Mutating a nanobody against a MoaD/ThiS family protein

The target is a MoaD/ThiS family protein from Methanothrix sp., a member of a group of small, ubiquitin-like sulfur carriers. The binding site runs along an exposed strand and onto the helices beside it, and the binder is a nanobody (VHH) of 126 residues. Every structure and outcome here is a computed prediction, with no binding measured.

Target sequence: MRIRLRSFGSLRRYLGRDLMIEIDEGSLLRDVLLSLPEHERLLDGLKIRDDIYVLVNGRSVSDINTALNDGDEISIVPAIIGG

Starting nanobody: QVQLQESGGGLVMTGGSLRLSCAVSGRTFSVKEMAWFRQAPGKEREFVSGMSLSSGRTYSADSVKDRFTISRDKTKNTVYLQMNSLKPEDTAVYYCAAMKLVFPPEDLSARTANYWGQGTQVTVSS

Modelled complex:
Amino acid sequence: MRIRLRSFGSLRRYLGRDLMIEIDEGSLLRDVLLSLPEHERLLDGLKIRDDIYVLVNGRSVSDINTALNDGDEISIVPAIIGG
Amino acid sequence: QVQLQESGGGLVMTGGSLRLSCAVSGRTFSVKEMAWFRQAPGKEREFVSGMSLSSGRTYSADSVKDRFTISRDKTKNTVYLQMNSLKPEDTAVYYCAAMKLVFPPEDLSARTANYWGQGTQVTVSS
Repeated sequence: MRIRLRSFGSLRRYLGRDLMIEIDEGSLLRDVLLSLPEHERLLDGLKIRDDIYVLVNGRSVSDINTALNDGDEISIVPAIIGG
Repeated sequence: QVQLQESGGGLVMTGGSLRLSCAVSGRTFSVKEMAWFRQAPGKEREFVSGMSLSSGRTYSADSVKDRFTISRDKTKNTVYLQMNSLKPEDTAVYYCAAMKLVFPPEDLSARTANYWGQGTQVTVSS
């Protein structure tokens, strides 16, 4: 199945603006995120870092065990939190 | 986790051939694709040729597709790049790379690789 990965803000320097990924049917969000180069930029262990939002088809997700479907779009967005 | 070691680089005359090797070791079960990249002086690292390890499907940049062939010896955990009809513009450091995800050929870049070898110099003289 094919998944679109879109990166926003400063994360565009990490992965570029837009990538297409081919993965096995039945894959989870974690299978994509843990397989990205330098995935620690997005994850603290198995949890999405507090300074990152991950969306699947425009909906924010916190559980990386979320199932993916063909044509899904994953967005990674830095969370800019003022002090 | 995955170690890559290139060999086979050197000096060759225009029109000549070289075969590069990439020995793959470590936790290789997660690797989905292998690829060769190259970097000429003053230029960005660019994709040369790649292979899906599950299907055996290969693909190459347009500039090399009729001259370079990627292949694998599964029993030796080694990936090769056969380079024929070499030109001076092929002069570069050639890098072996491993990817844990599968990308369409048009999306392949240095950003898509998880592991890199040290590089091997190929110099093509006229």

Numbering is sequential along each chain, with no antibody scheme applied. The nanobody starts out gripping the target through its CDR3 loop. Its Val102, Phe103, Pro104 and Asp107 follow the target strand from Glu22 back to Leu19, while its Lys100, Leu101 and Asn114 gather around target Ser35. Its Arg111 lies against target Tyr14, Leu15 and Gly16. All mutations are in CDR3, and each round is compared with the baseline, the best design so far.

Round 1. A113P ranks far worse. Ala113 only grazes target Pro37, but with proline the complex can no longer be placed reliably. Proline restricts the backbone and removes an amide hydrogen, so the likely cost is to the loop's shape.

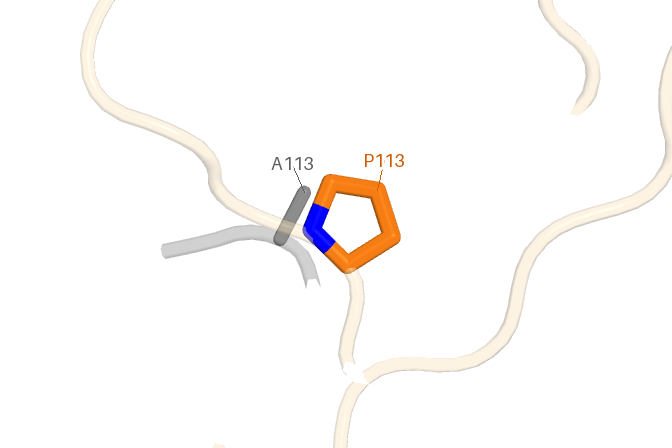
A113P, with no target residue near enough to draw; close-ups show the old side chain in gray, the new one in orange and target residues in blue. Throughout, dashed lines are the polar contacts of just the one model drawn; the discussion ignores those that don't recur across predictions.

Round 2. N114T also ranks far worse. Asn114 hydrogen-bonds to the backbone of target Ser35 and rests against Pro37, whereas the threonine variant has no dependable binding mode. Threonine is polar too, but its shorter, branched side chain may not reach that backbone.

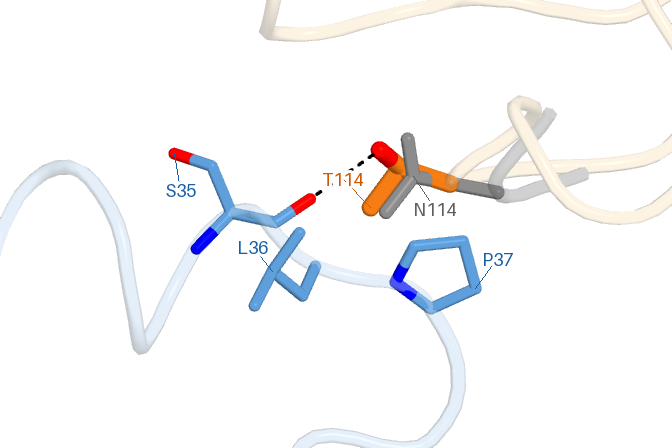
N114T beside target Ser35, Leu36 and Pro37.

Round 3. With L101W, the design ranks much worse. Leu101 nestles among target Ile21, Ser35 and Leu36, a mostly hydrophobic spot between strand and helix. Tryptophan leaves the placement uncertain, probably because its double ring is too bulky for the space.

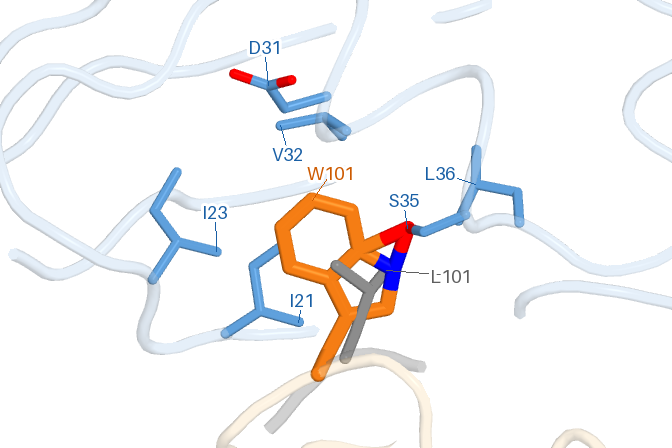
L101W among target Ile21, Ile23, Asp31, Val32, Ser35 and Leu36.

Round 4. V102I ranks about the same, so the baseline stands. Like valine, isoleucine leans on target Glu22 and makes a backbone-to-backbone hydrogen bond with it. The extra carbon finds no new partner, and the nanobody's Arg111 loses touch with target Gly16.

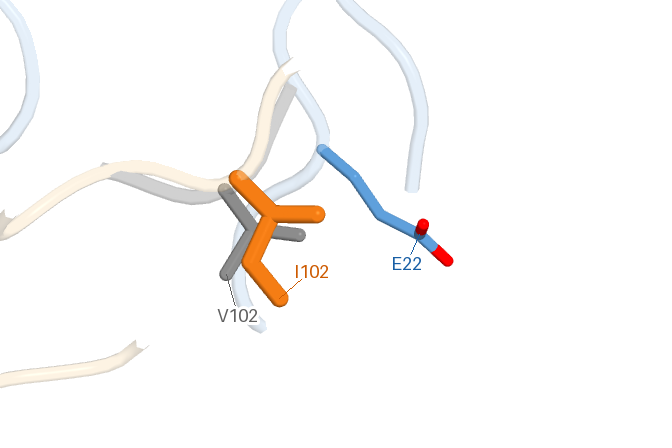
V102I next to target Glu22.

Round 5. V102N ranks better and becomes the baseline. Asparagine keeps the same backbone bond and contact with target Glu22, and Arg111 again slips off target Gly16. A polar amide may suit a charged neighbor, but the contacts themselves do not explain the gain.

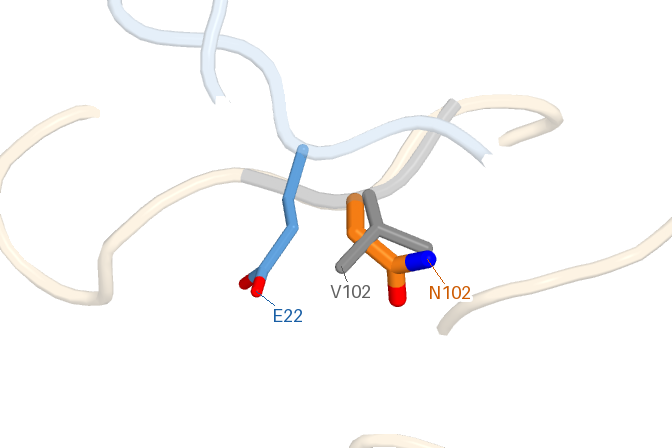
V102N next to target Glu22.

Round 6. P104D ranks far worse. Pro104 sits against target Met20, and with aspartate the nanobody finds no convincing position. The swap loosens the backbone and adds a negative charge close to the nanobody's own Asp107, either of which could unsettle the loop.

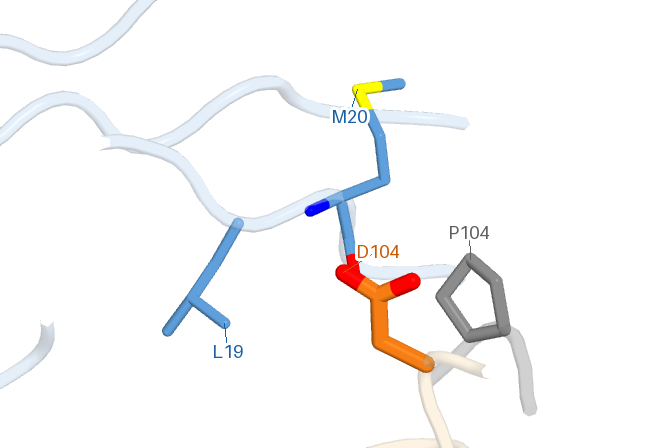
P104D, laid onto the earlier design's pose, with target Leu19 and Met20.

Round 7. For N102A, the ranking is much worse. Asn102 has both a backbone bond and a close contact with target Glu22, but the alanine variant cannot be docked with any certainty. Since valine, isoleucine and asparagine all hold the interface together, a lone methyl group may be too small.

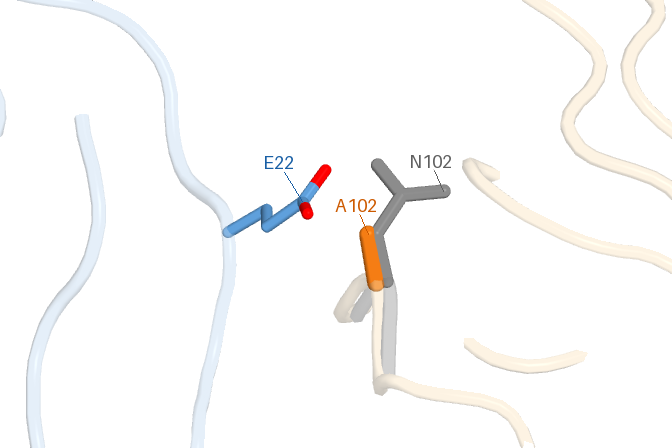
N102A next to target Glu22.

Round 8. D107S ranks better and joins V102N in the baseline. Asp107 touches target Leu19 and hydrogen-bonds to the backbone of Met20. Serine gives up the first contact but keeps the bond. A neutral hydroxyl plausibly does this job without the cost of holding a negative charge near a hydrophobic leucine and the target's acidic Asp18.

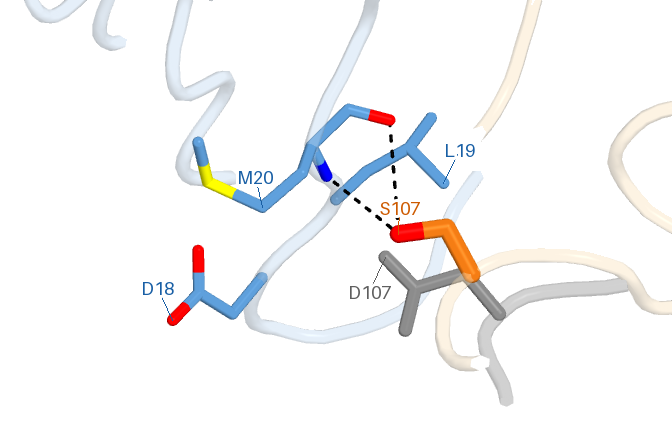
D107S alongside target Asp18, Leu19 and Met20.

Round 9. K100N/E106Q/R111T ranks far worse. In the baseline, Lys100 meets target Ser35, Glu106 brushes Arg2, and Arg111 lies on Leu15 and Gly16. The variant neutralizes three charges, shortens two long side chains and has no well-defined place on the target. No single mutation can be blamed.

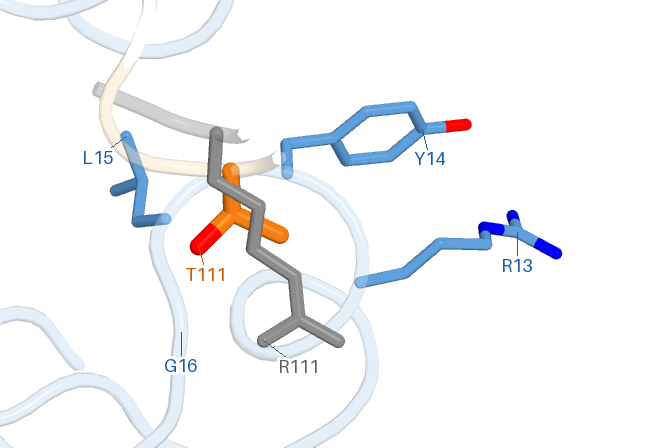
R111T with target Arg13, Tyr14, Leu15 and Gly16.

Round 10. A113V ranks worse. Valine skims target Pro37 just as alanine does, while the neighboring Asn114 loses its own contact with that proline. The branched side chain may nudge this end of the loop without adding anything in return.

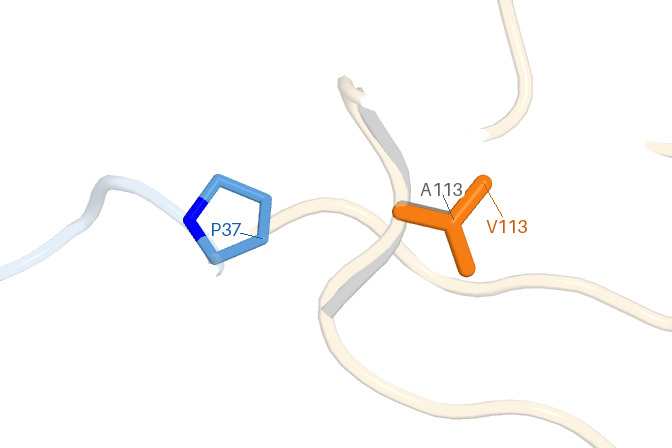
A113V near target Pro37.

Round 11. N102V, a return to the starting residue, ranks far worse. Valine retains both the backbone bond and the contact with target Glu22. The direction agrees with round 5, but again the contacts offer no reason.

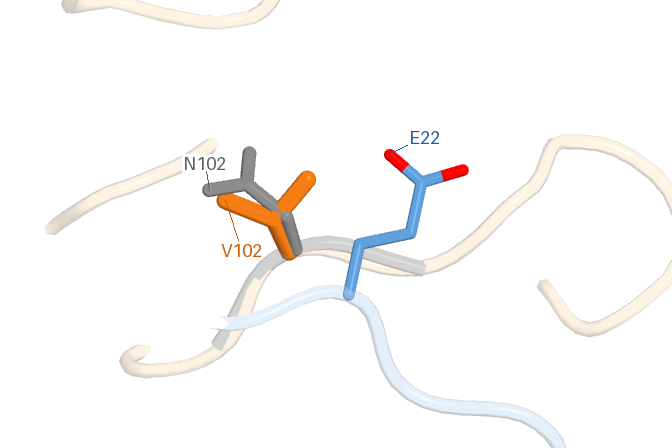
N102V next to target Glu22.

Round 12. With E106N, the design ranks much worse. Glu106 only just reaches target Arg2, yet asparagine leaves the binding mode unresolved. Opposite charges attract even without close contact, so the glutamate may contribute more than its light touch suggests.

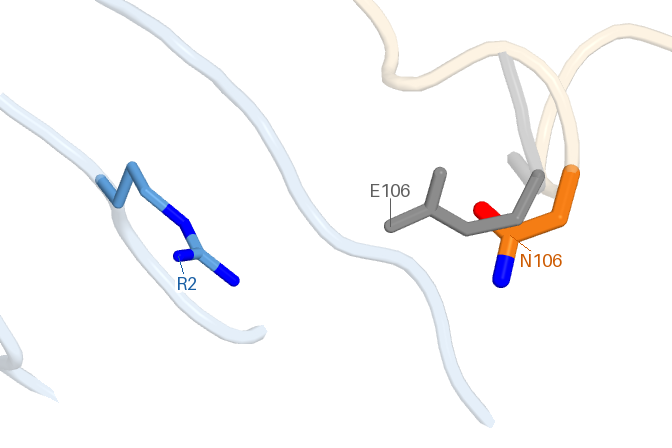
E106N near target Arg2.

Round 13. P104D, this time alongside Ser107, ranks better and is carried forward. Pro104 rests on target Met20 and Glu22. Aspartate keeps the Met20 contact, adds a backbone-to-backbone hydrogen bond there and forms a salt bridge with target Arg2. The nanobody's Arg111 also picks up target Tyr14.

Unlike proline, aspartate has an amide hydrogen to offer the strand. The only sequence difference from round 6 is D107S, which suggests that the loop accepts an acid at 104 once the one at 107 is gone.

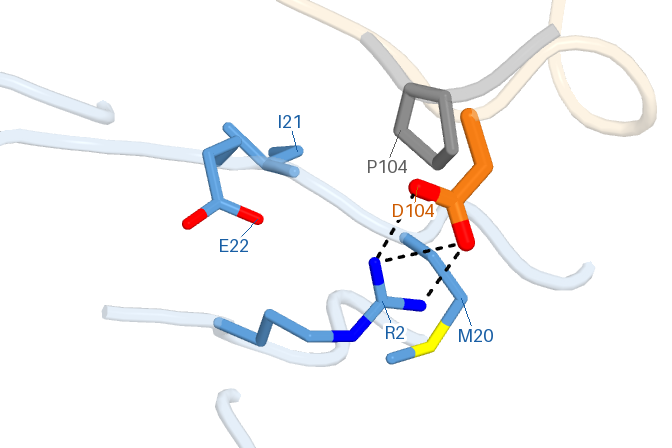
P104D with target Arg2, Met20, Ile21 and Glu22.

Round 14. K100Q/L101Y/R111V ranks far worse. It replaces Lys100 at target Ser35, Leu101 at Ile21, Ser35 and Leu36, and Arg111 at Tyr14 and Gly16, and no trustworthy complex emerges. An aromatic ring at 101 echoes round 3, and losing both positive charges echoes round 9, but these effects cannot be separated.

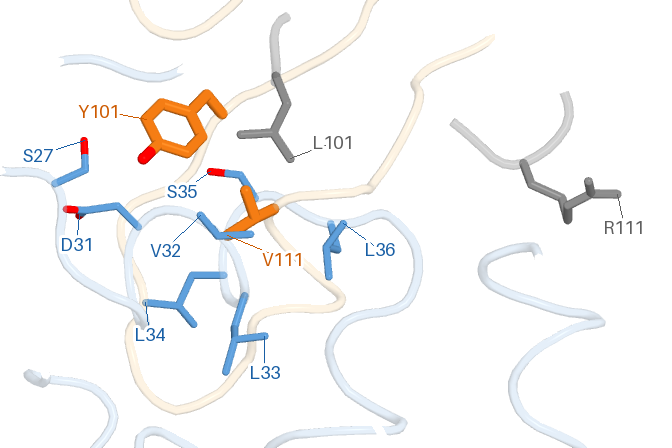
L101Y and R111V, laid onto the earlier design's pose, with target Ser27 and the stretch from Asp31 to Leu36.

Round 15. A113V, now in the presence of Asp104, ranks about level with the baseline and is not kept. Either side chain makes only glancing contact with target Pro37. Unlike in round 10, no contact is lost elsewhere, so a better-anchored loop may tolerate valine.

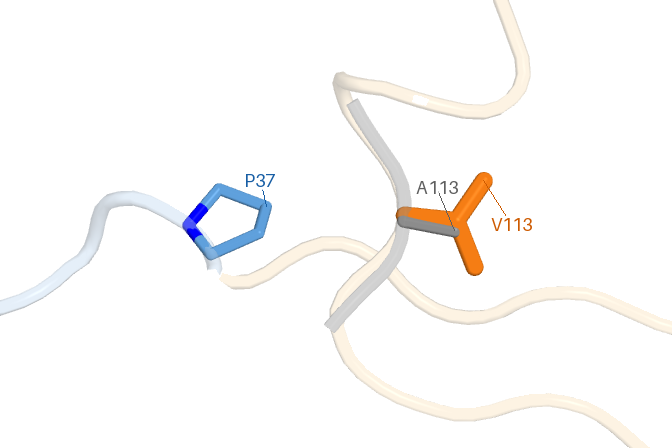
A113V near target Pro37.

Round 16. N102V/F103Y/A113V ranks better and becomes the baseline. Val102 keeps asparagine's interactions with target Glu22, and Val113 still only grazes Pro37. Phe103 touches target Leu19 and Ile21, whereas Tyr103 touches just Ile21. These contacts do not account for the gain. Neither valine helps alone in earlier rounds, but F103Y is never tested by itself, so the credit belongs to the combination.

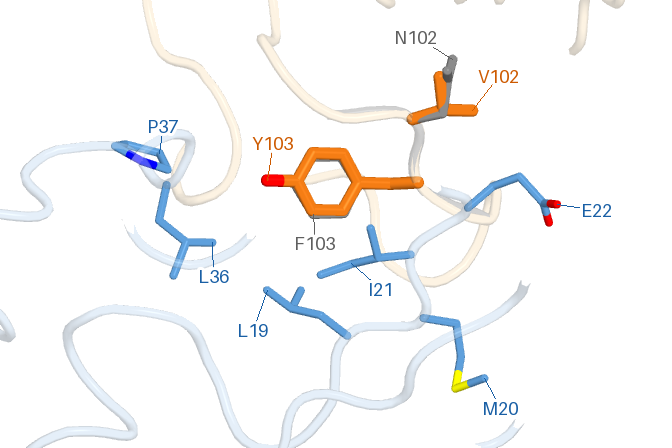
F103Y and N102V with target Leu19, Met20, Ile21, Glu22, Leu36 and Pro37.

The best design overall comes from round 16. It carries F103Y/P104D/D107S/A113V, with position 102 back to valine. It ranks far better than the start, and its interface is predicted with confidence.

Final nanobody: QVQLQESGGGLVMTGGSLRLSCAVSGRTFSVKEMAWFRQAPGKEREFVSGMSLSSGRTYSADSVKDRFTISRDKTKNTVYLQMNSLKPEDTAVYYCAAMKLVYDPESLSARTVNYWGQGTQVTVSS

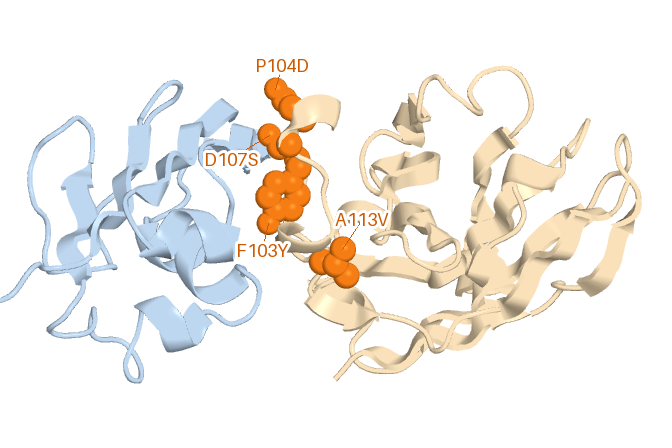
The whole final complex, with the target in pale blue, the nanobody in pale orange and side chains that differ from the start as orange spheres.

For this target, the predictions favor a CDR3 that pairs with the exposed strand, backbone to backbone, from position 102 to target Glu22 and from 104 to target Met20. They favor aspartate at 104 for a salt bridge with target Arg2, provided 107 is a neutral serine, which bonds to the Met20 backbone. Position 102 does best with a medium-sized side chain, asparagine or valine depending on the rest of the loop, and an aromatic ring at 103 covers target Ile21.

Around the helices, they favor leucine at 101 against target Ile21, Ser35 and Leu36, and asparagine at 114 to bond with the Ser35 backbone. The nanobody's Glu106 is worth keeping near target Arg2. So are Lys100 at target Ser35 and Arg111, which ends up against Tyr14 and Leu15 and bonded to the Arg13 backbone, although those two are only ever changed in groups.

The choices that fare badly are a bulky aromatic at 101, alanine at 102, asparagine at 106, proline at 113, threonine at 114, and aspartates at both 104 and 107. Because the same mutation can rank differently as its neighbors change, each preference is best judged within the whole loop.